# Nanobody design against a bacterial XRE family regulator

The target is a bacterial transcriptional regulator of the XRE family, and the sequence used may cover only one domain of it.

Target sequence: MKNFKGSMSMSEAVRRMVDDSGLPLKAIAAETGKGYTTLYRELDSEDDGAKIGVDTLPLLIRACCGDAPQEPPLPLVVLAARFGFRLVSDDVQPDKDDVRDECLDDGQALAAFHRAVREGKANPHTIEQMATELATEIAETSAAYASEWERQNRELQ

The site of interest combines two stretches of the target, Ser21 to Glu31 and Arg62 to Gln70, each partly helix and partly loop. The binder is a nanobody (VHH) of 121 residues, numbered sequentially along the chain and not by an antibody scheme.

Starting design: QVQLQESGGGLVQPGGSLRLSCAASGRTFNIYAMSWFRQAPGKEREFVAVALVIIGETFYADSVQGRFTVSRDDAKNTVYLQMNSLKPEDTAVYYCAIIIFDSSGRRTTYWGQGTQVTVSA

Here is the predicted structure of the unmutated complex.
């Protein structure tokens, strides 16, 4: 895995996302409404005069990754990592239909994490993985709640 | 789930033509793109052609521009690749790929099994 500490530019991250999309740049340009030549120059690592507009990035992400990607788009990963943040998906699908069942999963993950920290025998990488898993479980509970709220509000209309 | 079935490959002489077909079955709602890729022995899979369903535009790799035409039959959920003026360097396994957005906006790509095209004298 490549080191992101100042070694990958946002433009490089976008270029890799585009390359991984399975679509030619002309097709991506058509989907975003940008001119192909303009987008080509904006993505060219050797062109200092063309910059990707801030509002173009969401359009590129949608064209390359869709609205609900299973993995975070590379430009978001790079940007978050530069500022010491981790990404959690807002569109995490709950693995249970009832938010009370999702809360049980959260409690089990929290207990495991606390036990590992208290025992003090796991290496820091293992502790970090458990923390990441706990964050994912909490996001699943939040997603389950939001889904049930939307369902109830649709039924009242 | 979507199943893809390619057909139409075979052996052809240089300058000849072939028409590949790819029929999609299963849950084919919200097709975003229908595309063709190819992989020659010892090489990476490369893009050939794509039809964008919503905006109705088609795009081609430079190496096939003007010789290949991608088209769709909407009633049959089938994409075609008409390959004219074939050259030995077009020899490859050709793959159909379909990109679908589901109702939540999740993008999924389905691949066919591939069909062999061989261009030789």
């Amino acid at each position: 895995m490549k080191n992101f500490k100042g070694s990958m530019s946002m433009s490089e991250a976008v270029r890799r996302m585009v390359d991984d999309s399975g679509l030619p740049l002309k097709a991506i340009a058509a989907e975003t409404g940008k001119g192909y030549t303009t987008l080509y120059r904006e993505l060219d690592s050797e062109d200092d005069g063309a910059k990707i507009g801030v509002d173009t990035l969401p359009l590129l992400i949608r064209a390359c990754c869709g609205d609900a990607p299973q993995e975070p788009p590379l430009p978001l990963v790079v940007l978050a990592a530069r500022f010491g943040f981790r990404l959690v998906s807002d569109d995490v699908q709950p693995d249970k239909d009832d938010v009370r069942d999702e809360c049980l999963d959260d409690g089990q993950a929290l207990a495991a994490f606390h036990r590992a920290v208290r025992e003090g025998k796991a290496n820091p990488h293992t502790i970090e993985q458990m923390a990441t898993e706990l964050a994912t479980e909490i996001a699943e509970t939040s997603a389950a709640y939001a889904s049930e709220w939307e369902r109830q509000n649709r039924e009242l209309q | 789930q979507v199943q893809l079935q390619e057909s139409g490959g075979g052996l052809v002489q240089p300058g000849g033509s072939l028409r590949l077909s790819c029929a999609a079955s299963g849950r084919t709602f919200n097709i975003y793109a229908m595309s063709w890729f190819r992989q020659a022995p010892g090489k990476e899979r490369e893009f050939v052609a794509v039809a964008l369903v919503i905006i109705g535009e088609t795009f081609y790799a430079d190496s096939v521009q003007g010789r290949f035409t991608v088209s769709r039959d909407d009633a049959k959920n089938t994409v075609y690749l008409q390959m004219n003026s074939l050259k030995p360097e077009d020899t490859a396994v050709y793959y159909c790929a379909i990109i679908i957005f589901d109702s939540s906006g999740r993008r999924t790509t389905y691949w066919g099994q591939g069909t062999q095209v061989t261009v030789s004298a």

All structures and binding outcomes here are computed predictions, and none comes from an experiment. Each trial makes its substitutions in the current lead, the best design up to that point, and is compared with it. The starting design, which the model cannot place reliably on the target, is the first lead.

## The three CDR loops

Trial 1 changes the binder's Tyr32 to Leu in CDR1. With no dependable starting pose, the tyrosine has no assignable contacts. The model predicts impaired binding, and the substitution is dropped. Leucine gives up an aromatic ring and a hydroxyl, but the variant's placement is also uncertain, so the loss cannot be traced to a contact.

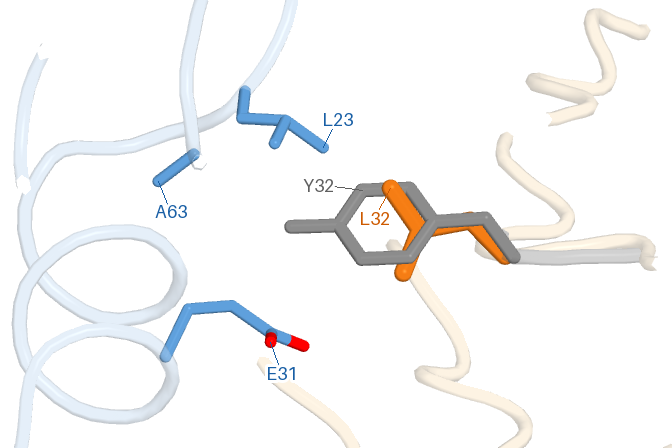
Tyr32 to Leu near the target's Leu23, Glu31 and Ala63, with the old side chain in gray, the new one in orange and target residues in blue. In every panel, a dashed line is a polar contact in that particular model; the description keeps to bonds found in a majority of the models.

Trial 2 changes Val50 to Ile and Leu52 to Asn in CDR2, where neither original residue has known partners. With both in place, the nanobody is predicted to bind worse, and the lead is unchanged. No reliable pose emerges. One substitution adds a carbon and the other makes a hydrophobic position polar, and their effects cannot be separated.

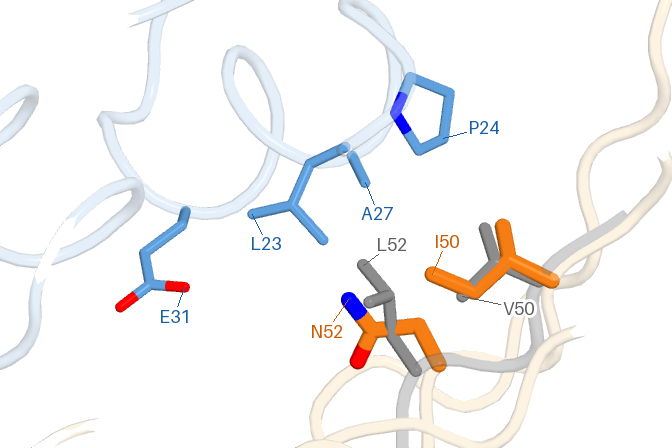
Val50 to Ile and Leu52 to Asn, shown with the target's Leu23, Pro24, Ala27 and Glu31.

Trial 3 changes Ile99 to Leu and Gly105 to Ile in CDR3, again at positions without established contacts. For this variant, predicted binding deteriorates, so it is set aside. Its position on the target remains unresolved. Replacing glycine with a branched residue restricts the backbone, which could matter in a loop, but either substitution may be responsible.

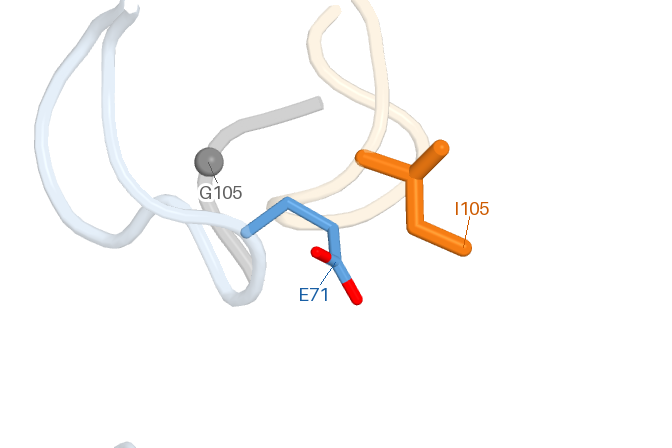
Gly105 to Ile near the target's Glu71, with the old binder superimposed on the new pose.

Trial 4 considers Arg106 to Ala in CDR3, where the arginine's partners are likewise unknown. Relative to the current lead, computed affinity is lowered, and Arg106 stays. Alanine removes a long, charged side chain, but without a trustworthy pose the contacts offer no explanation.

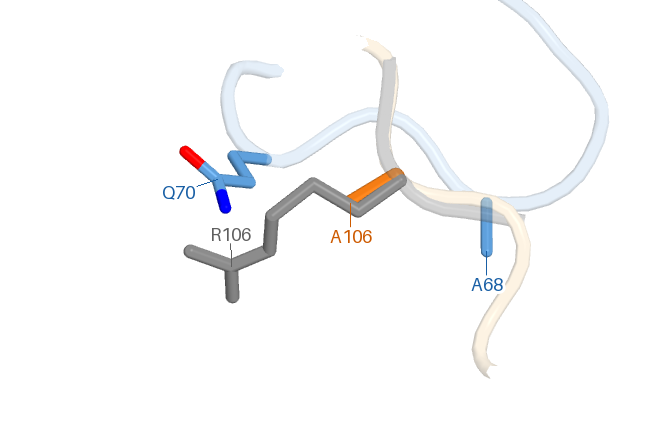
Arg106 to Ala near the target's Ala68 and Gln70, with the old binder superimposed on the new pose.

## The CDR2 loop

Trial 5 changes Leu52 to Met, still in the starting design, where the leucine has no defined contacts. The model predicts greatly improved binding, and this variant becomes the current lead. The nanobody now takes up a definite pose, with Met52 resting against the target's Leu23, Ala27 and Glu31. Methionine is hydrophobic like leucine but longer, unbranched and more flexible, which probably lets it settle along this mostly nonpolar patch.

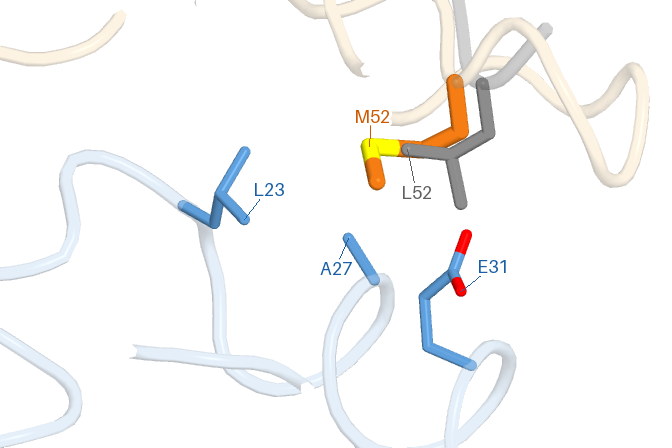
Leu52 to Met, shown with the target's Leu23, Ala27 and Glu31.

Trial 6 changes Met52 to Ile, replacing the side chain that lies against the target's Leu23, Ala27 and Glu31. With isoleucine there, the nanobody is expected to bind far worse, so Met52 is retained. The model can no longer place the binder with confidence. Since both leucine and isoleucine fall well short of methionine, the patch seems to need reach and flexibility as well as hydrophobicity.

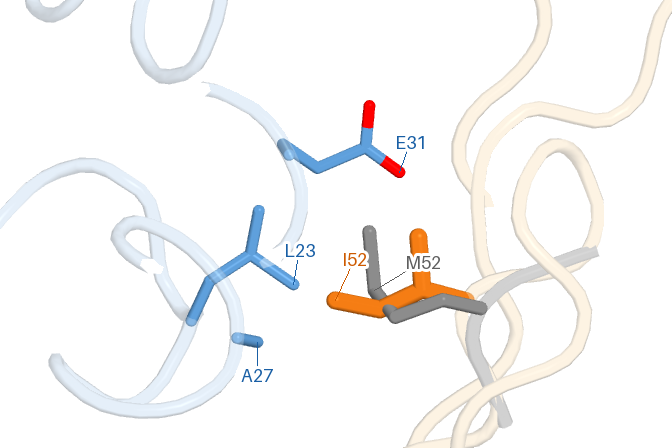
Met52 to Ile beside the target's Leu23, Ala27 and Glu31, with the variant overlaid on the earlier design's pose.

Trial 7 changes the binder's Ile55 to Lys. The isoleucine packs against the target's Ala30 and Glu31. Modelled binding weakens in this variant, and it is not carried forward. Lys55 donates a hydrogen bond to the backbone of Ala30, but the packing is lost and no salt bridge to Glu31 appears. That hydrogen bond seems a poor exchange for nonpolar contact with the helix.

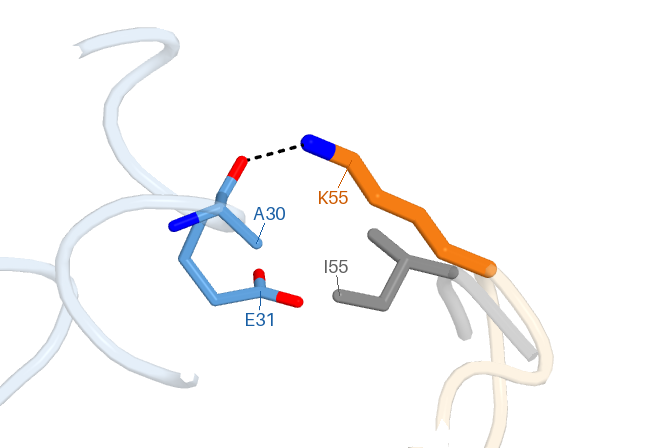
Ile55 to Lys, shown with the target's Ala30 and Glu31.

## CDR2 and CDR3 across the site

Trial 8 takes Val50 to Phe together with Gly105 to Leu. In the current lead, Val50 sits against the target's Pro24, and Gly105 makes a backbone-to-backbone hydrogen bond with the target's Ala68. Expected affinity falls sharply, and both substitutions are dropped. The variant has no dependable pose. Phenylalanine may crowd Pro24, or leucine may disturb the close backbone approach that glycine allows, and the trial cannot distinguish the two.

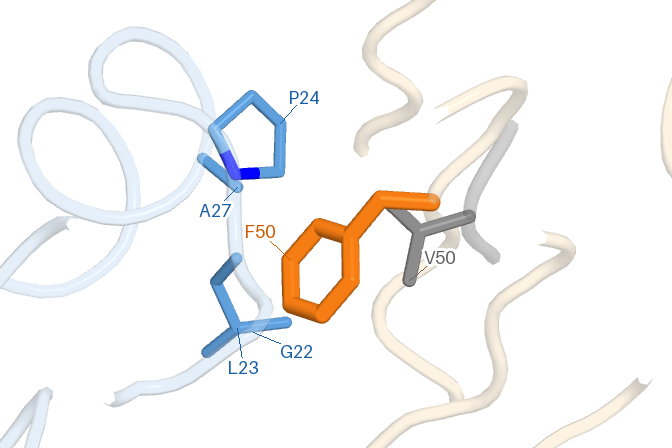
Val50 to Phe near the target's Gly22, Leu23, Pro24 and Ala27, with the variant overlaid on the earlier design's pose.

Trial 9 changes Arg107 to Gln in CDR3. The arginine hydrogen-bonds to the backbone of the target's Ser21 and Cys64 and lies against Ser21 and Cys65. The model predicts severely impaired binding, so the lead stands. The pose becomes uncertain. Glutamine can donate hydrogen bonds, but it is shorter and neutral, and probably cannot bridge the two stretches of target backbone as well.

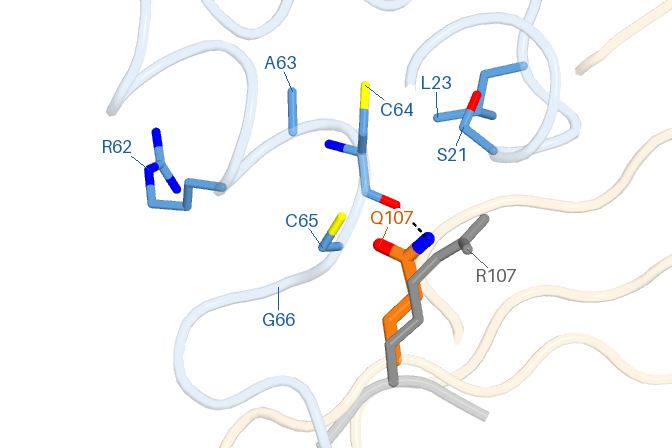
Arg107 to Gln, with target residues including Ser21, Cys64 and Cys65.

Trial 10 changes Ile54 to Arg in CDR2, where the isoleucine makes no consistent contact with the target. With arginine in place, the nanobody is predicted to bind better, and this variant becomes the current lead. Arg54 forms a salt bridge with the target's Glu31 and a hydrogen bond to its backbone. The gain likely comes from reaching an acidic group from a previously unused position, without replacing a residue that packs there.

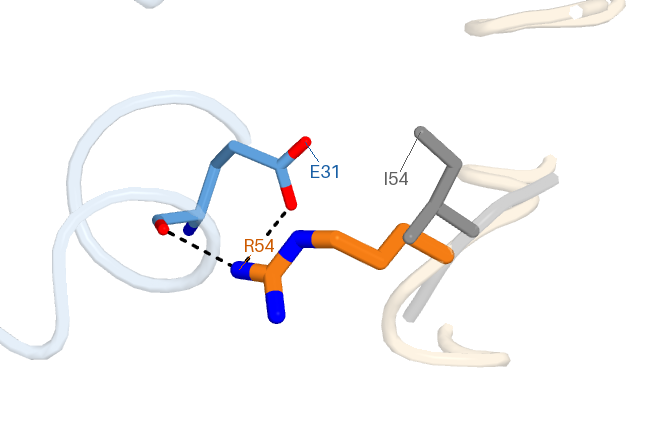
Ile54 to Arg, shown with the target's Glu31.

## The CDR3 arginines

Trial 11 changes Arg107 to Lys. In this lead, the arginine bonds to the backbone of the target's Ser21 and Cys64 and packs against Ser21. Computed binding remains about the same, and the lead keeps its arginine. Lys107 loses the packing but preserves the hydrogen bonds to both residues. A long side chain with a positive tip seems to be what matters, as suits backbone carbonyls near the ends of helices.

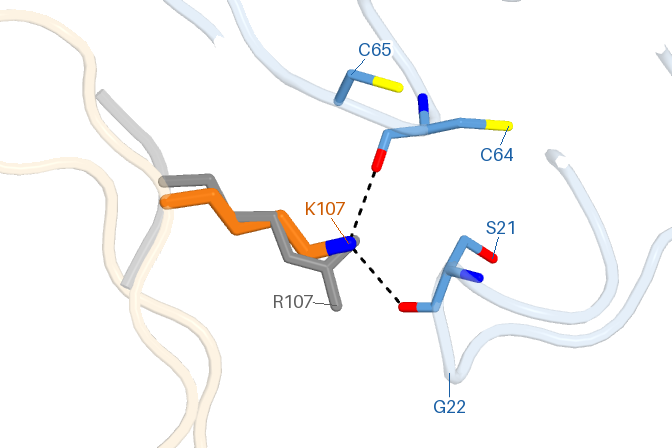
Arg107 to Lys, shown with the target's Ser21, Gly22, Cys64 and Cys65.

Trial 12 considers Arg107 to Ser, replacing the same link to the target's Ser21 and Cys64. Predicted affinity is far below that of the current lead, and the substitution is discarded. Ser107 only grazes the target's Cys65, and both hydrogen bonds are gone. Together with the glutamine and lysine variants, this suggests that polarity is insufficient without length and charge, though those two properties are not tested separately.

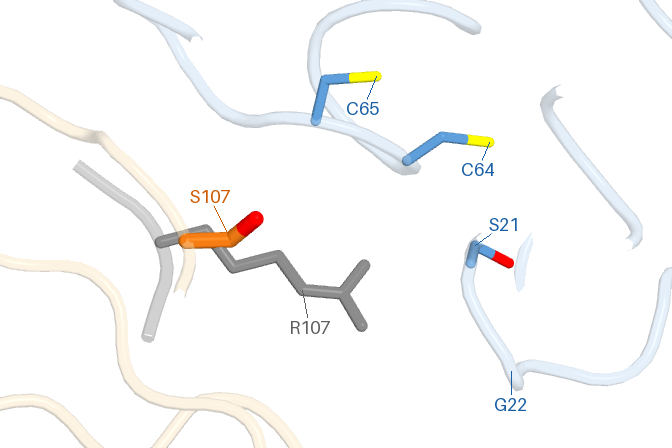
Arg107 to Ser, shown with the target's Ser21, Gly22, Cys64 and Cys65.

Trial 13 changes the neighboring Arg106 to Ser. This arginine rests against the target's Gln70. The model predicts essentially unaltered binding, and the lead is unchanged. Ser106 hydrogen-bonds to Gln70 and to the backbone of the target's Ala68, which may offset the lost packing. Alanine has no hydroxyl to do this, although its poorer result comes from the starting design and is not directly comparable.

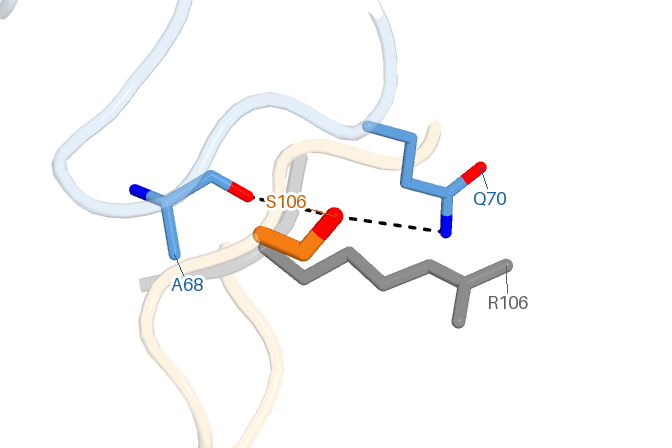
Arg106 to Ser, shown with the target's Ala68 and Gln70.

## CDR2 and the periphery

Trial 14 changes Ile55 to Gly, removing the side chain that packs against the target's Ala30 and Glu31. With glycine there, the nanobody is expected to bind much worse, so Ile55 stays. No well-defined pose remains. Glycine offers nothing to pack and also loosens the backbone. Its larger penalty compared with lysine supports a need for a substantial, preferably hydrophobic side chain.

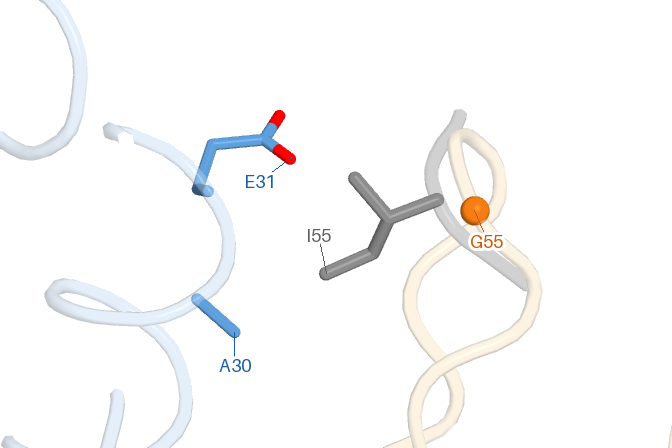
Ile55 to Gly beside the target's Ala30 and Glu31, with the variant overlaid on the earlier design's pose.

Trial 15 changes Phe29 to Asp in CDR1 and Thr109 to Asp in CDR3. Neither original residue has a persistent contact with the target. For this variant, predicted binding improves, and it becomes the current lead. Neither aspartate touches the target consistently, so contacts do not explain the gain. Loop shape or overall charge could contribute, and neither substitution can be credited alone.

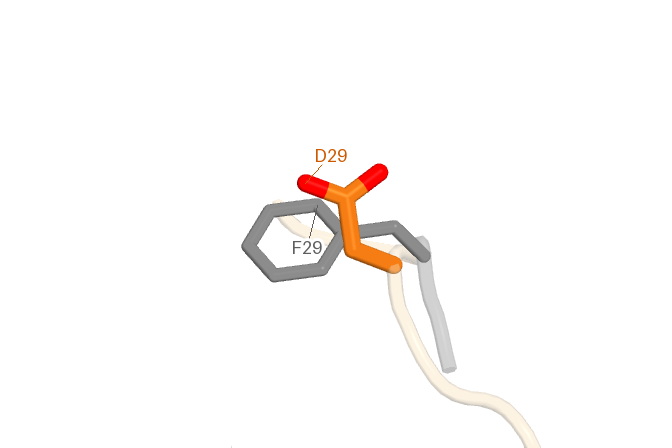
Phe29 to Asp, with no target residue close enough to be drawn.

## The overall best design

The design from trial 15 is the best overall, carrying Phe29 to Asp, Leu52 to Met, Ile54 to Arg and Thr109 to Asp. It is predicted to bind far better than the starting design, and its interface is modelled with confidence.

Final design: QVQLQESGGGLVQPGGSLRLSCAASGRTDNIYAMSWFRQAPGKEREFVAVAMVRIGETFYADSVQGRFTVSRDDAKNTVYLQMNSLKPEDTAVYYCAIIIFDSSGRRTDYWGQGTQVTVSA

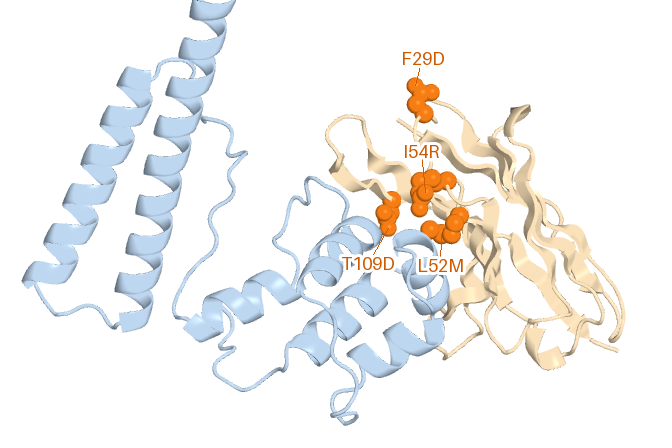
The whole final complex, with the target in pale blue, the binder in pale orange and the side chains that differ from the start as orange spheres.

## What the target wants from a binder

The predictions favor hydrophobic packing along the target's Leu23 to Glu31. Binder position 52 does best with flexible, unbranched methionine, and position 55 with isoleucine rather than lysine or glycine. Beside them, arginine at 54 pairs with the target's Glu31.

Other binder residues complete the modelled surface: Phe37 on the target's Gly22, Phe47 and Val50 on Pro24, Phe59 on Lys26, Ala27 and Ala30, Ile99 on Leu23, and Phe101 on Cys65 and Gly66. The binder's Tyr32 packs against Glu31 and Ala63 and hydrogen-bonds to the Ala63 backbone. Of these, only Tyr32 is substituted alone, with a predicted loss for leucine in the starting design.

In CDR3, the predictions favor arginine or lysine at 107 to reach the backbone of the target's Ser21 and Cys64, while 106 accepts arginine or serine. Gly105 bonds to the backbone of the target's Asp67 and Ala68. Aspartates at binder positions 29 and 109 are favored as a pair, for no evident reason in the contacts.

The predictions argue most strongly against leucine or isoleucine at 52, glycine at 55, and shorter, neutral residues at 107. Larger side chains at 50 and 105 also warrant caution, although they appear only in paired substitutions.